Target, the SUKH-4 immunity protein from Micromonospora: MSWDGFVKHVVGLDKPAADYPAPVEADTQGRAITDPAMMIPVSSSEADNTRTLRLIGYWCAPGEEHWPDPALFVDHEADAVVQRRVSDYLRGGTWFVATAGHSLCRLCGTRNGSTELTDGRYFVWPEGLAHYIDAHGVRLPDEITELMDQPPAPVDVEAFERDVLETEEILIDTAWWRSVRGSQS

Starting design, a 64-residue minibinder: SQERAVRNLVDHMLEIYPYFEFDLGPLEKPIAFLERVVERYGSEAAKEALARLRADYEALKAAQ

Folding the sequences together gives this model.
């Protein structure tokens, strides 16, 4: 794991394609979505030159009370087929930010990730979000899960990094997630 | 512009950093990197991010 990936996203000093595939791509290798040869169209809506990614899946903790409480999202009656599809989608994300740290599950204390993932089109989320689906029956709002009925499209990491660094075409919206209070937003 | 893109990404990284548990050593590397970005590019966004990250470093240090 390398927090250097977080830094290389910002500046691209070394053209860090090799740093992106290290630990998370091993976990997502089975979907081929982290392969640098795999691509997402740069302009998904064709006439839209700005992409807004919604941050999701950060949970409250002491000192971090601005994130939602995951207990409010637990739904053991959630459709198991949908939950598995959502979990598979989340595990299939592409590295966006790596840290040297570890996130702890707010419900059980297990270490569940060290990176932030993206699908390059809709969302960024912490690697450990899938653990909440799998281990705790967390159901995300339909607004999110409706977009996850197919695996995430491959991300062209070099084009994505260039867009972030050169054009301001990618914005990250954190306010929406902070306002969500449960599965039915 | 590249300056604003760097700023947006750095601001995002600084917002999510507290979600992860780490000792002070890991945070020192992002600080050192931002110092190099300032030296090489003169980025005003990197200068501001560096100030914010140093503040977070001192807050983590005080919480130890």
């Amino acid at each position: 794991m390398s927090w250097d990936g977080f830094v290389k996203h910002v500046v691209g000093l070394d053209k860090p394609a090799a740093d992106y595939p290290a630990p998370v791509e091993a976990d997502t290798q089975g979907r081929a979505i982290t392969d640098p040869a795999m691509m997402i169209p740069v302009s998904s809506s064709e006439a839209d030159n700005t992409r807004t990614l919604r941050l999701i899946g950060y949970w409250c903790a002491p000192g971090e009370e601005h994130w939602p409480d995951p207990a409010l999202f637990v739904d053991h009656e959630a459709d198991a087929v949908v939950q598995r599809r959502v979990s598979d989608y989340l595990r299939g994300g592409t590295w966006f930010v790596a840290t040297a740290g570890h996130s702890l599950c707010r419900l059980c204390g297990t270490r569940n990730g060290s990176t932030e993932l993206t699908d390059g089109r809709y969302f960024v989320w912490p690697e450990g979000l899938a653990h909440y689906i799998d281990a705790h029956g967390v159901r995300l709002p339909d607004e999110i899960t409706e977009l996850m009925d197919q695996p995430p499209a491959p991300v062209d990491v070099e084009a994505f990094e260039r867009d972030v660094l050169e054009t301001e075409e990618i914005l990250i919206d954190t306010a929406w997630w902070r306002s969500v209070r449960g599965s039915q937003s | 512009s590249q300056e604003r893109a760097v700023r947006n990404l750095v601001d995002h990284m600084l917002e999510i950093y507290p979600y992860f548990e780490f000792d002070l050593g890991p945070l020192e590397k992002p600080i050192a990197f931002l110092e190099r970005v300032v030296e090489r590019y003169g980025s005003e966004a990197a200068k501001e991010a560096l100030a914010r990250l140093r503040a977070d470093y001192e807050a983590l240090k005080a919480a130890q």

The site on the target combined strand residues such as F96 and E116, loops bearing Y58, W59 and T99 to L104, and helical residues including V164 to E166 and R178. All structures and outcomes were computed rather than measured, so every statement about binding is a prediction.

## Design 1

With L to P at position 9 and I to L at position 16, the binder was predicted to perform worse than the start, which remained the working design. Neither could be placed reliably on the target, so contacts offered no explanation. Proline may have disturbed helix 1, but its effect was not isolated.

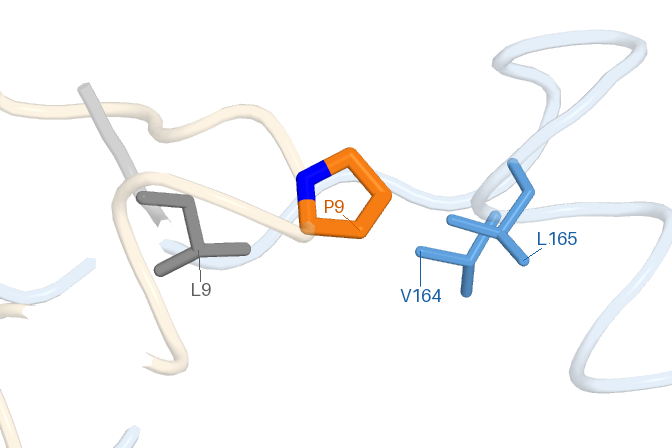
L to P at position 9 near target V164 and L165, with the old binder laid onto the new pose (old side chain gray, new orange, target residues blue). Throughout, dashed lines are the polar contacts of just the one model drawn; the text follows the consensus of the predictions, so the two can differ.

## Design 2

After V to I at position 6, the complex was expected to form more readily, and this became the working design. The binder now adopted a defined pose, with I6 of helix 1 grazing target L165. The extra methylene group may have helped it reach this nonpolar side chain.

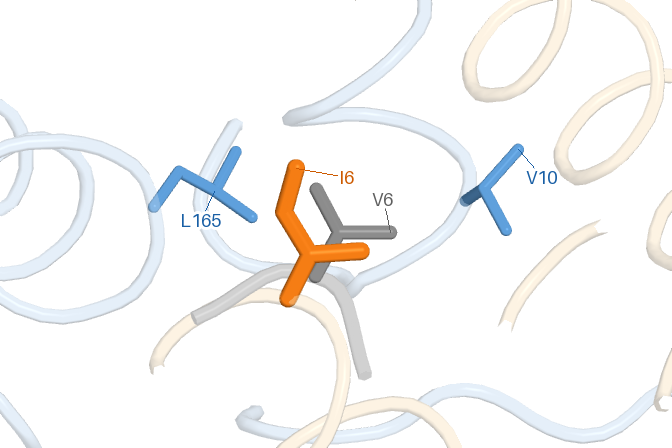
V to I at position 6, with target V10 and L165.

## Design 3

F to Y at position 33 and R to L at position 36 appeared to leave modelled binding unaffected and were not kept. In helix 2, Y33 retained the packing of F33 against target F6 and V10 but lost V7. L36, like R36, lay against target W3 and F6, suggesting that this contact needed no charge.

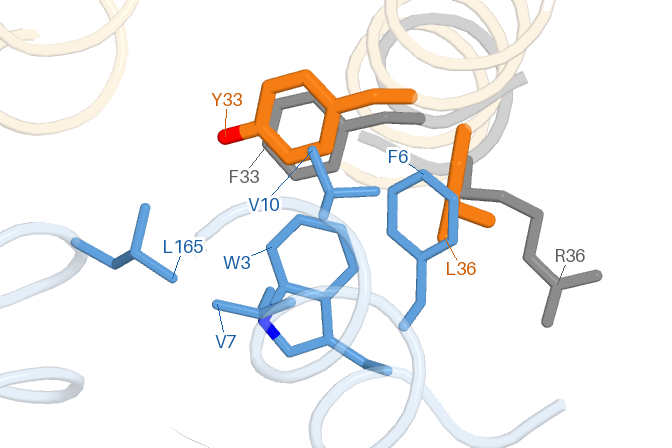
F to Y at position 33 and R to L at position 36, with target W3, F6, V7 and V10.

## Design 4

Carrying E to V at position 21 and L to W at position 53, the binder formed a far stronger predicted interaction, and both substitutions were kept. The pose shifted, and loop residue V21 preserved the backbone hydrogen bond to target H102 while adding packing against H102 and L104. Valine plausibly suited that surface better than a carboxylate. Binder position 53, in helix 3, had no persistent target contact with either side chain, although an indirect contribution could not be excluded.

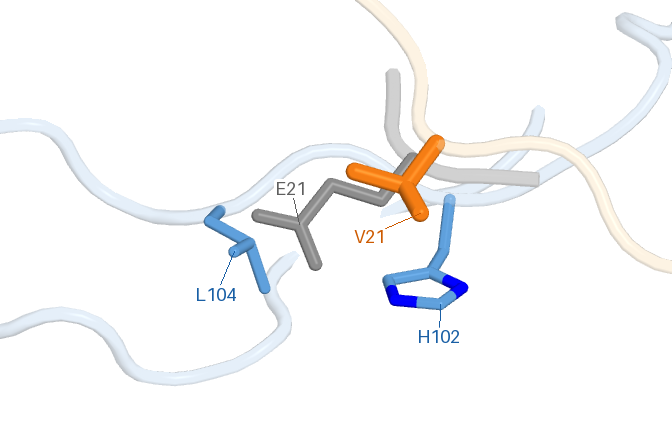
E to V at position 21, with target H102 and L104.

## Design 5

With I to M at position 6 and L to R at position 9, the variant was predicted to be a far weaker binder than the working design. M6 lost the contact with target L165. R9 left target V11, F96 and V164 for L13, L165 and a salt bridge with E161, while binder H12 came away from target E116 and I172. The new ion pair apparently could not compensate for the lost packing.

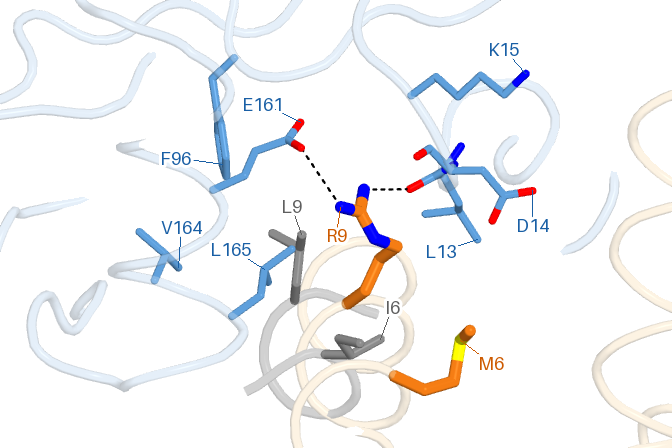
L to R at position 9 and I to M at position 6, with target L13, F96, E161, V164 and L165.

## Design 6

The variant with Q to E at position 2 and R to E at position 52 performed far worse in the prediction. Binder position 2 moved from target E166 to W3, while position 52 had no lasting contact before or after. Repulsion from target E166 was a possible cause, though both substitutions made the binder more negative.

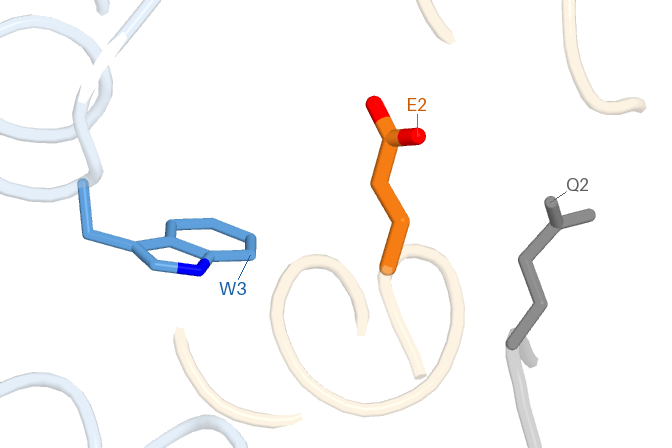
Q to E at position 2 near target W3, with the old binder laid onto the new pose.

## Design 7

After M to W at position 13, the complex was expected to form about as readily, and methionine was retained. M13 of helix 1 had packed against target V11 and V97, whereas W13, in a shifted pose, only skimmed these and A98 and T99. The larger side chain seemed to bring no closer fit.

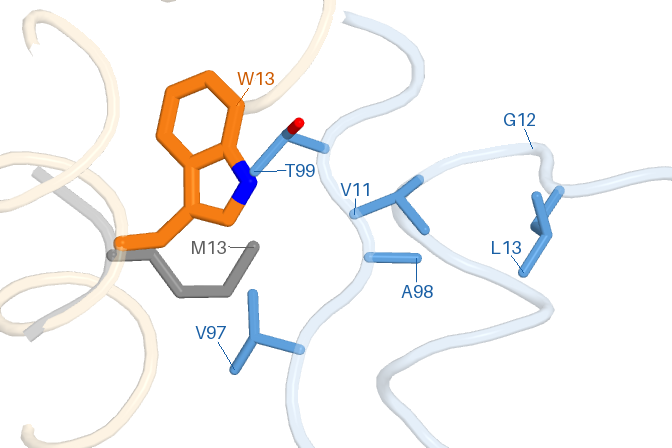
M to W at position 13, with target V11, V97, A98 and T99.

## Design 8

L to I at position 14 and P to V at position 18 appeared to impair modelled binding severely. In helix 1, P18 had rested against target E64, while L14 had no regular partner on the target. The variant could not be placed reliably, leaving the cause unresolved.

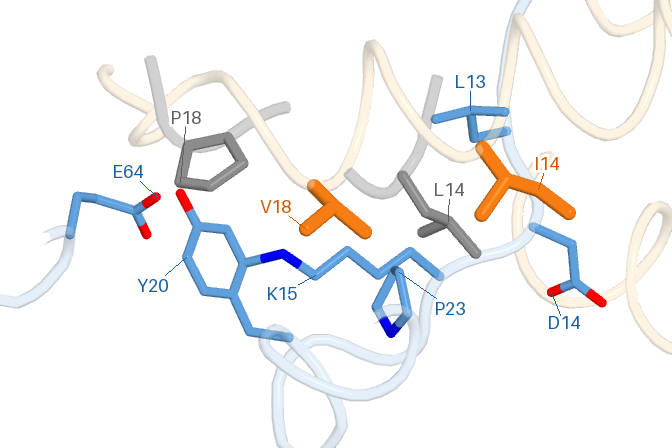
P to V at position 18 and L to I at position 14, laid onto the earlier pose, with target K15, Y20 and E64.

## Design 9

Carrying V to N at position 10 and P to W at position 18, the binder formed a far weaker predicted interaction. Again no dependable pose emerged. Binder V10 had made no sustained target contact, so asparagine, a poor helix former, may have acted through the fold. Tryptophan might also have fitted poorly beside target E64.

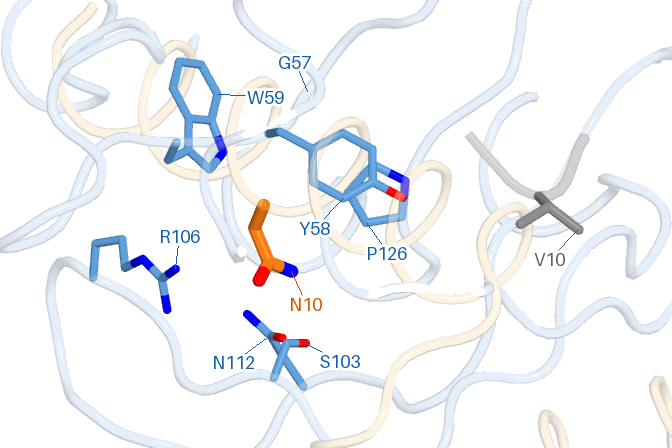
V to N at position 10, laid onto the earlier pose, with target Y58, W59 and R106.

## Design 10

With R to G at position 4 and L to I at position 9, the variant was predicted to be a weaker binder. G4 lost the packing and salt bridge that R4 had made with target E168, and I9 moved from target V11, F96 and V164 to I170 and I172. New hydrogen bonds from binder S1 and Q2 apparently did not offset these changes in helix 1.

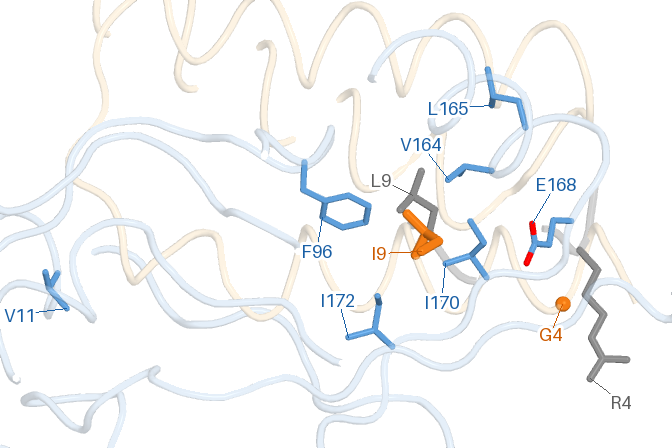
L to I at position 9 and R to G at position 4, with target F96, V164, E168, I170 and I172.

## Design 11

The variant with R to M at position 36 and A to D at position 45 was computed to perform worse. M36 packed against target F6, where R36 had only brushed target M1 and W3, and position 45 stayed out of regular contact. These contacts did not explain the decline. Aspartate may have destabilized binder helix 3.

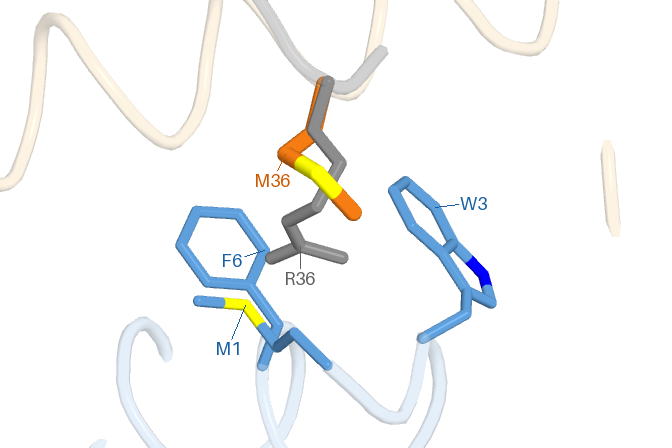
R to M at position 36 near target M1, W3 and F6, with the old binder laid onto the new pose.

## Design 12

After Y to F at position 19 and L to R at position 34, the complex was expected to form less readily. F19 kept the tyrosine's packing against target Y58, W59, S103, R106 and P126, and R34 gained a glancing contact with target V11. However, the pose shifted and binder Q2 and H12 lost their packing. Either the missing hydroxyl or the new charge in helix 2 could have been responsible.

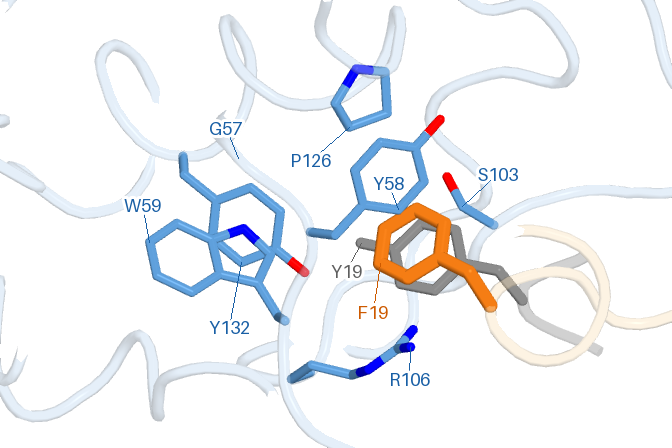
Y to F at position 19, with target Y58, W59, S103, R106 and P126.

## Design 13

P to K at position 18 and A to K at position 49 appeared to impair modelled binding greatly. Although lysine could in principle pair with target E64, which P18 had touched, no reliable pose resulted. Binder A49, in helix 3, had made no lasting target contact, and the two effects could not be separated.

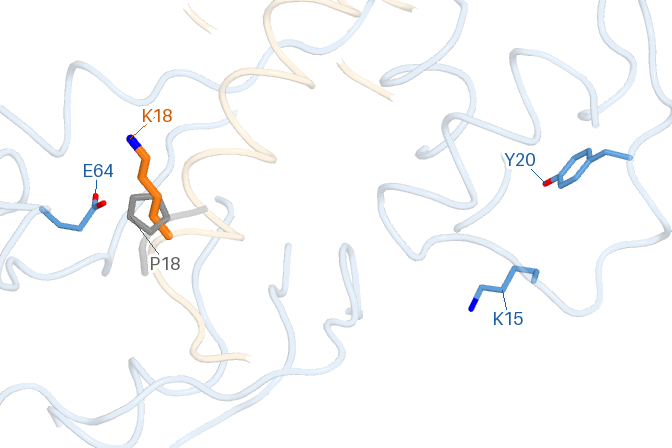
P to K at position 18, with target K15, Y20 and E64.

## Design 14

Carrying E to K at position 15, the binder formed a weaker predicted interaction. E15 of helix 1 had packed against target W67 and T174 and formed a salt bridge with R178. K15 lost the bridge and met the other two only lightly, while binder Q2 and H12 lost their packing. This single substitution suggested that an acidic side chain was preferred opposite target R178.

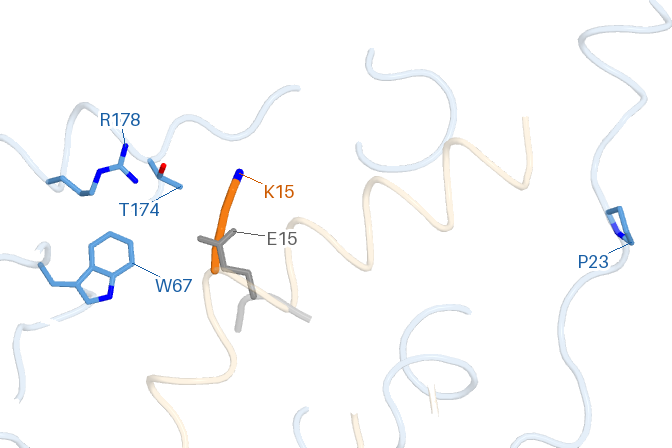
E to K at position 15, with target W67, T174 and R178.

## Design 15

With Y to E at position 17 and F to P at position 22, the variant was predicted to be a far stronger binder and became the working design. Position 17 had no persistent target contact in either form, and P22 touched target A100 and G101 more lightly than F22 had. In the shifted pose, target H102 lost its packing with binder V21 but gained packing with binder D23 and P26 and a hydrogen bond from D23. Proline may have held the binder loop in a favorable shape, although E17 could also have contributed.

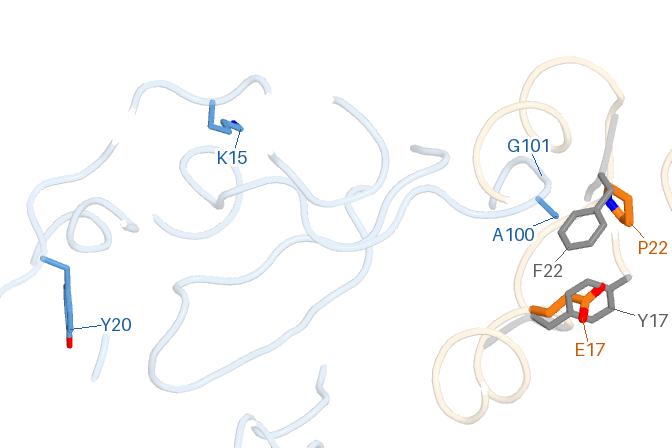
F to P at position 22 and Y to E at position 17, with target K15, Y20, A100 and G101.

## Design 16

The variant with A to L at position 5 and K to Q at position 29 was predicted to perform worse than the new working design. Binder position 5 exchanged target T167 for F6, V164, E169 and I170. Q29 only grazed target W95, A98 and T99, whereas K29 had packed against A98. Binder Q2, R4 and I6 lost their packing, suggesting that the bulkier leucine may have displaced the start of helix 1.

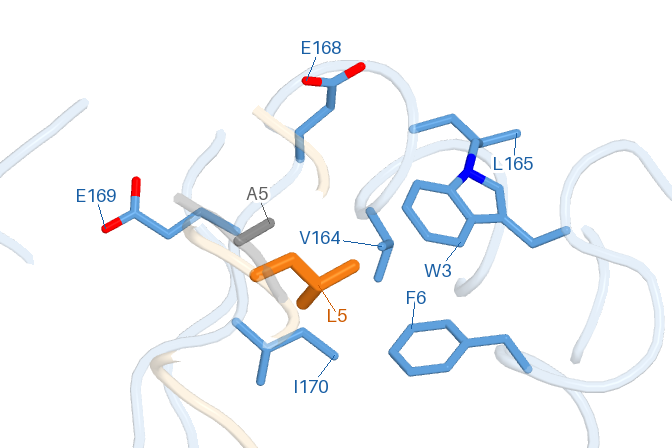
A to L at position 5, with target F6, V164, E169 and I170.

## Design 17

After P to H at position 18 and L to I at position 27, the complex was expected to form about as readily, and neither substitution was kept. H18 stayed in light contact with target E64, and I27 of helix 2 packed against target A100 as leucine had. Proline at position 18 therefore seemed dispensable, at least in this background.

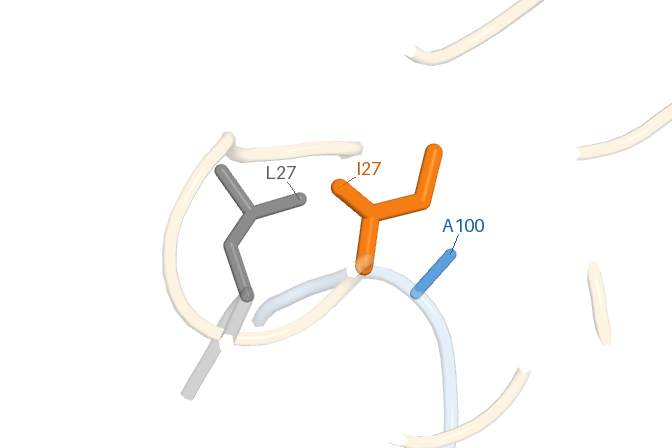
L to I at position 27, with target A100.

## Final design and interface

Design 15 ranked highest overall, with a confidently modelled interface and far better predicted binding than the start. It carried V to I at position 6, Y to E at position 17, E to V at position 21, F to P at position 22 and L to W at position 53.

Final sequence: SQERAIRNLVDHMLEIEPYFVPDLGPLEKPIAFLERVVERYGSEAAKEALARWRADYEALKAAQ

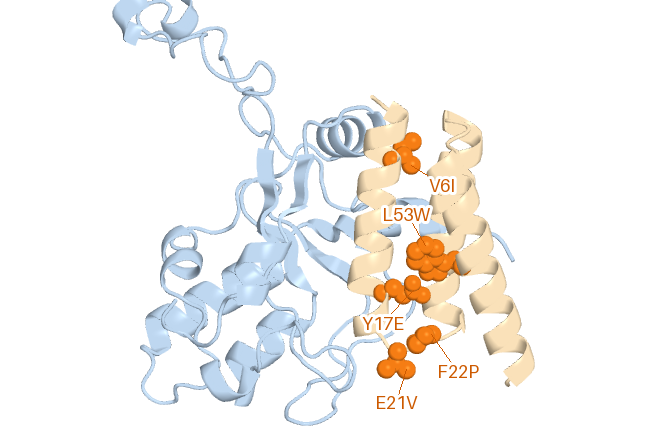
The final complex, with the target pale blue, the binder pale orange and side chains that differ from the start as orange spheres.

In binder helix 1, the predictions favored isoleucine at position 6 against target L165, leucine at position 9 against target F96 and V164, and an acid at position 15 opposite target R178. The best design also placed H12 against target E116 and aromatic rings at positions 19 and 20 around target Y58 and S103. In the binder loop, the favored arrangement had a small nonpolar residue at position 21 beside target L104, proline at 22, and hydrogen bonds from positions 21 and 23 to target H102. Helix 2 covered target A98 to H102 and tolerated conservative substitutions at positions 27 and 33.

The predictions disfavored charge reversal at binder position 15. On the less certain evidence of paired substitutions, they also argued against replacing L9, placing an acid at position 2 or glycine at 4, enlarging A5, and introducing polar or charged residues at positions 10, 34, 45 and 49, which may have supported the binder's own fold.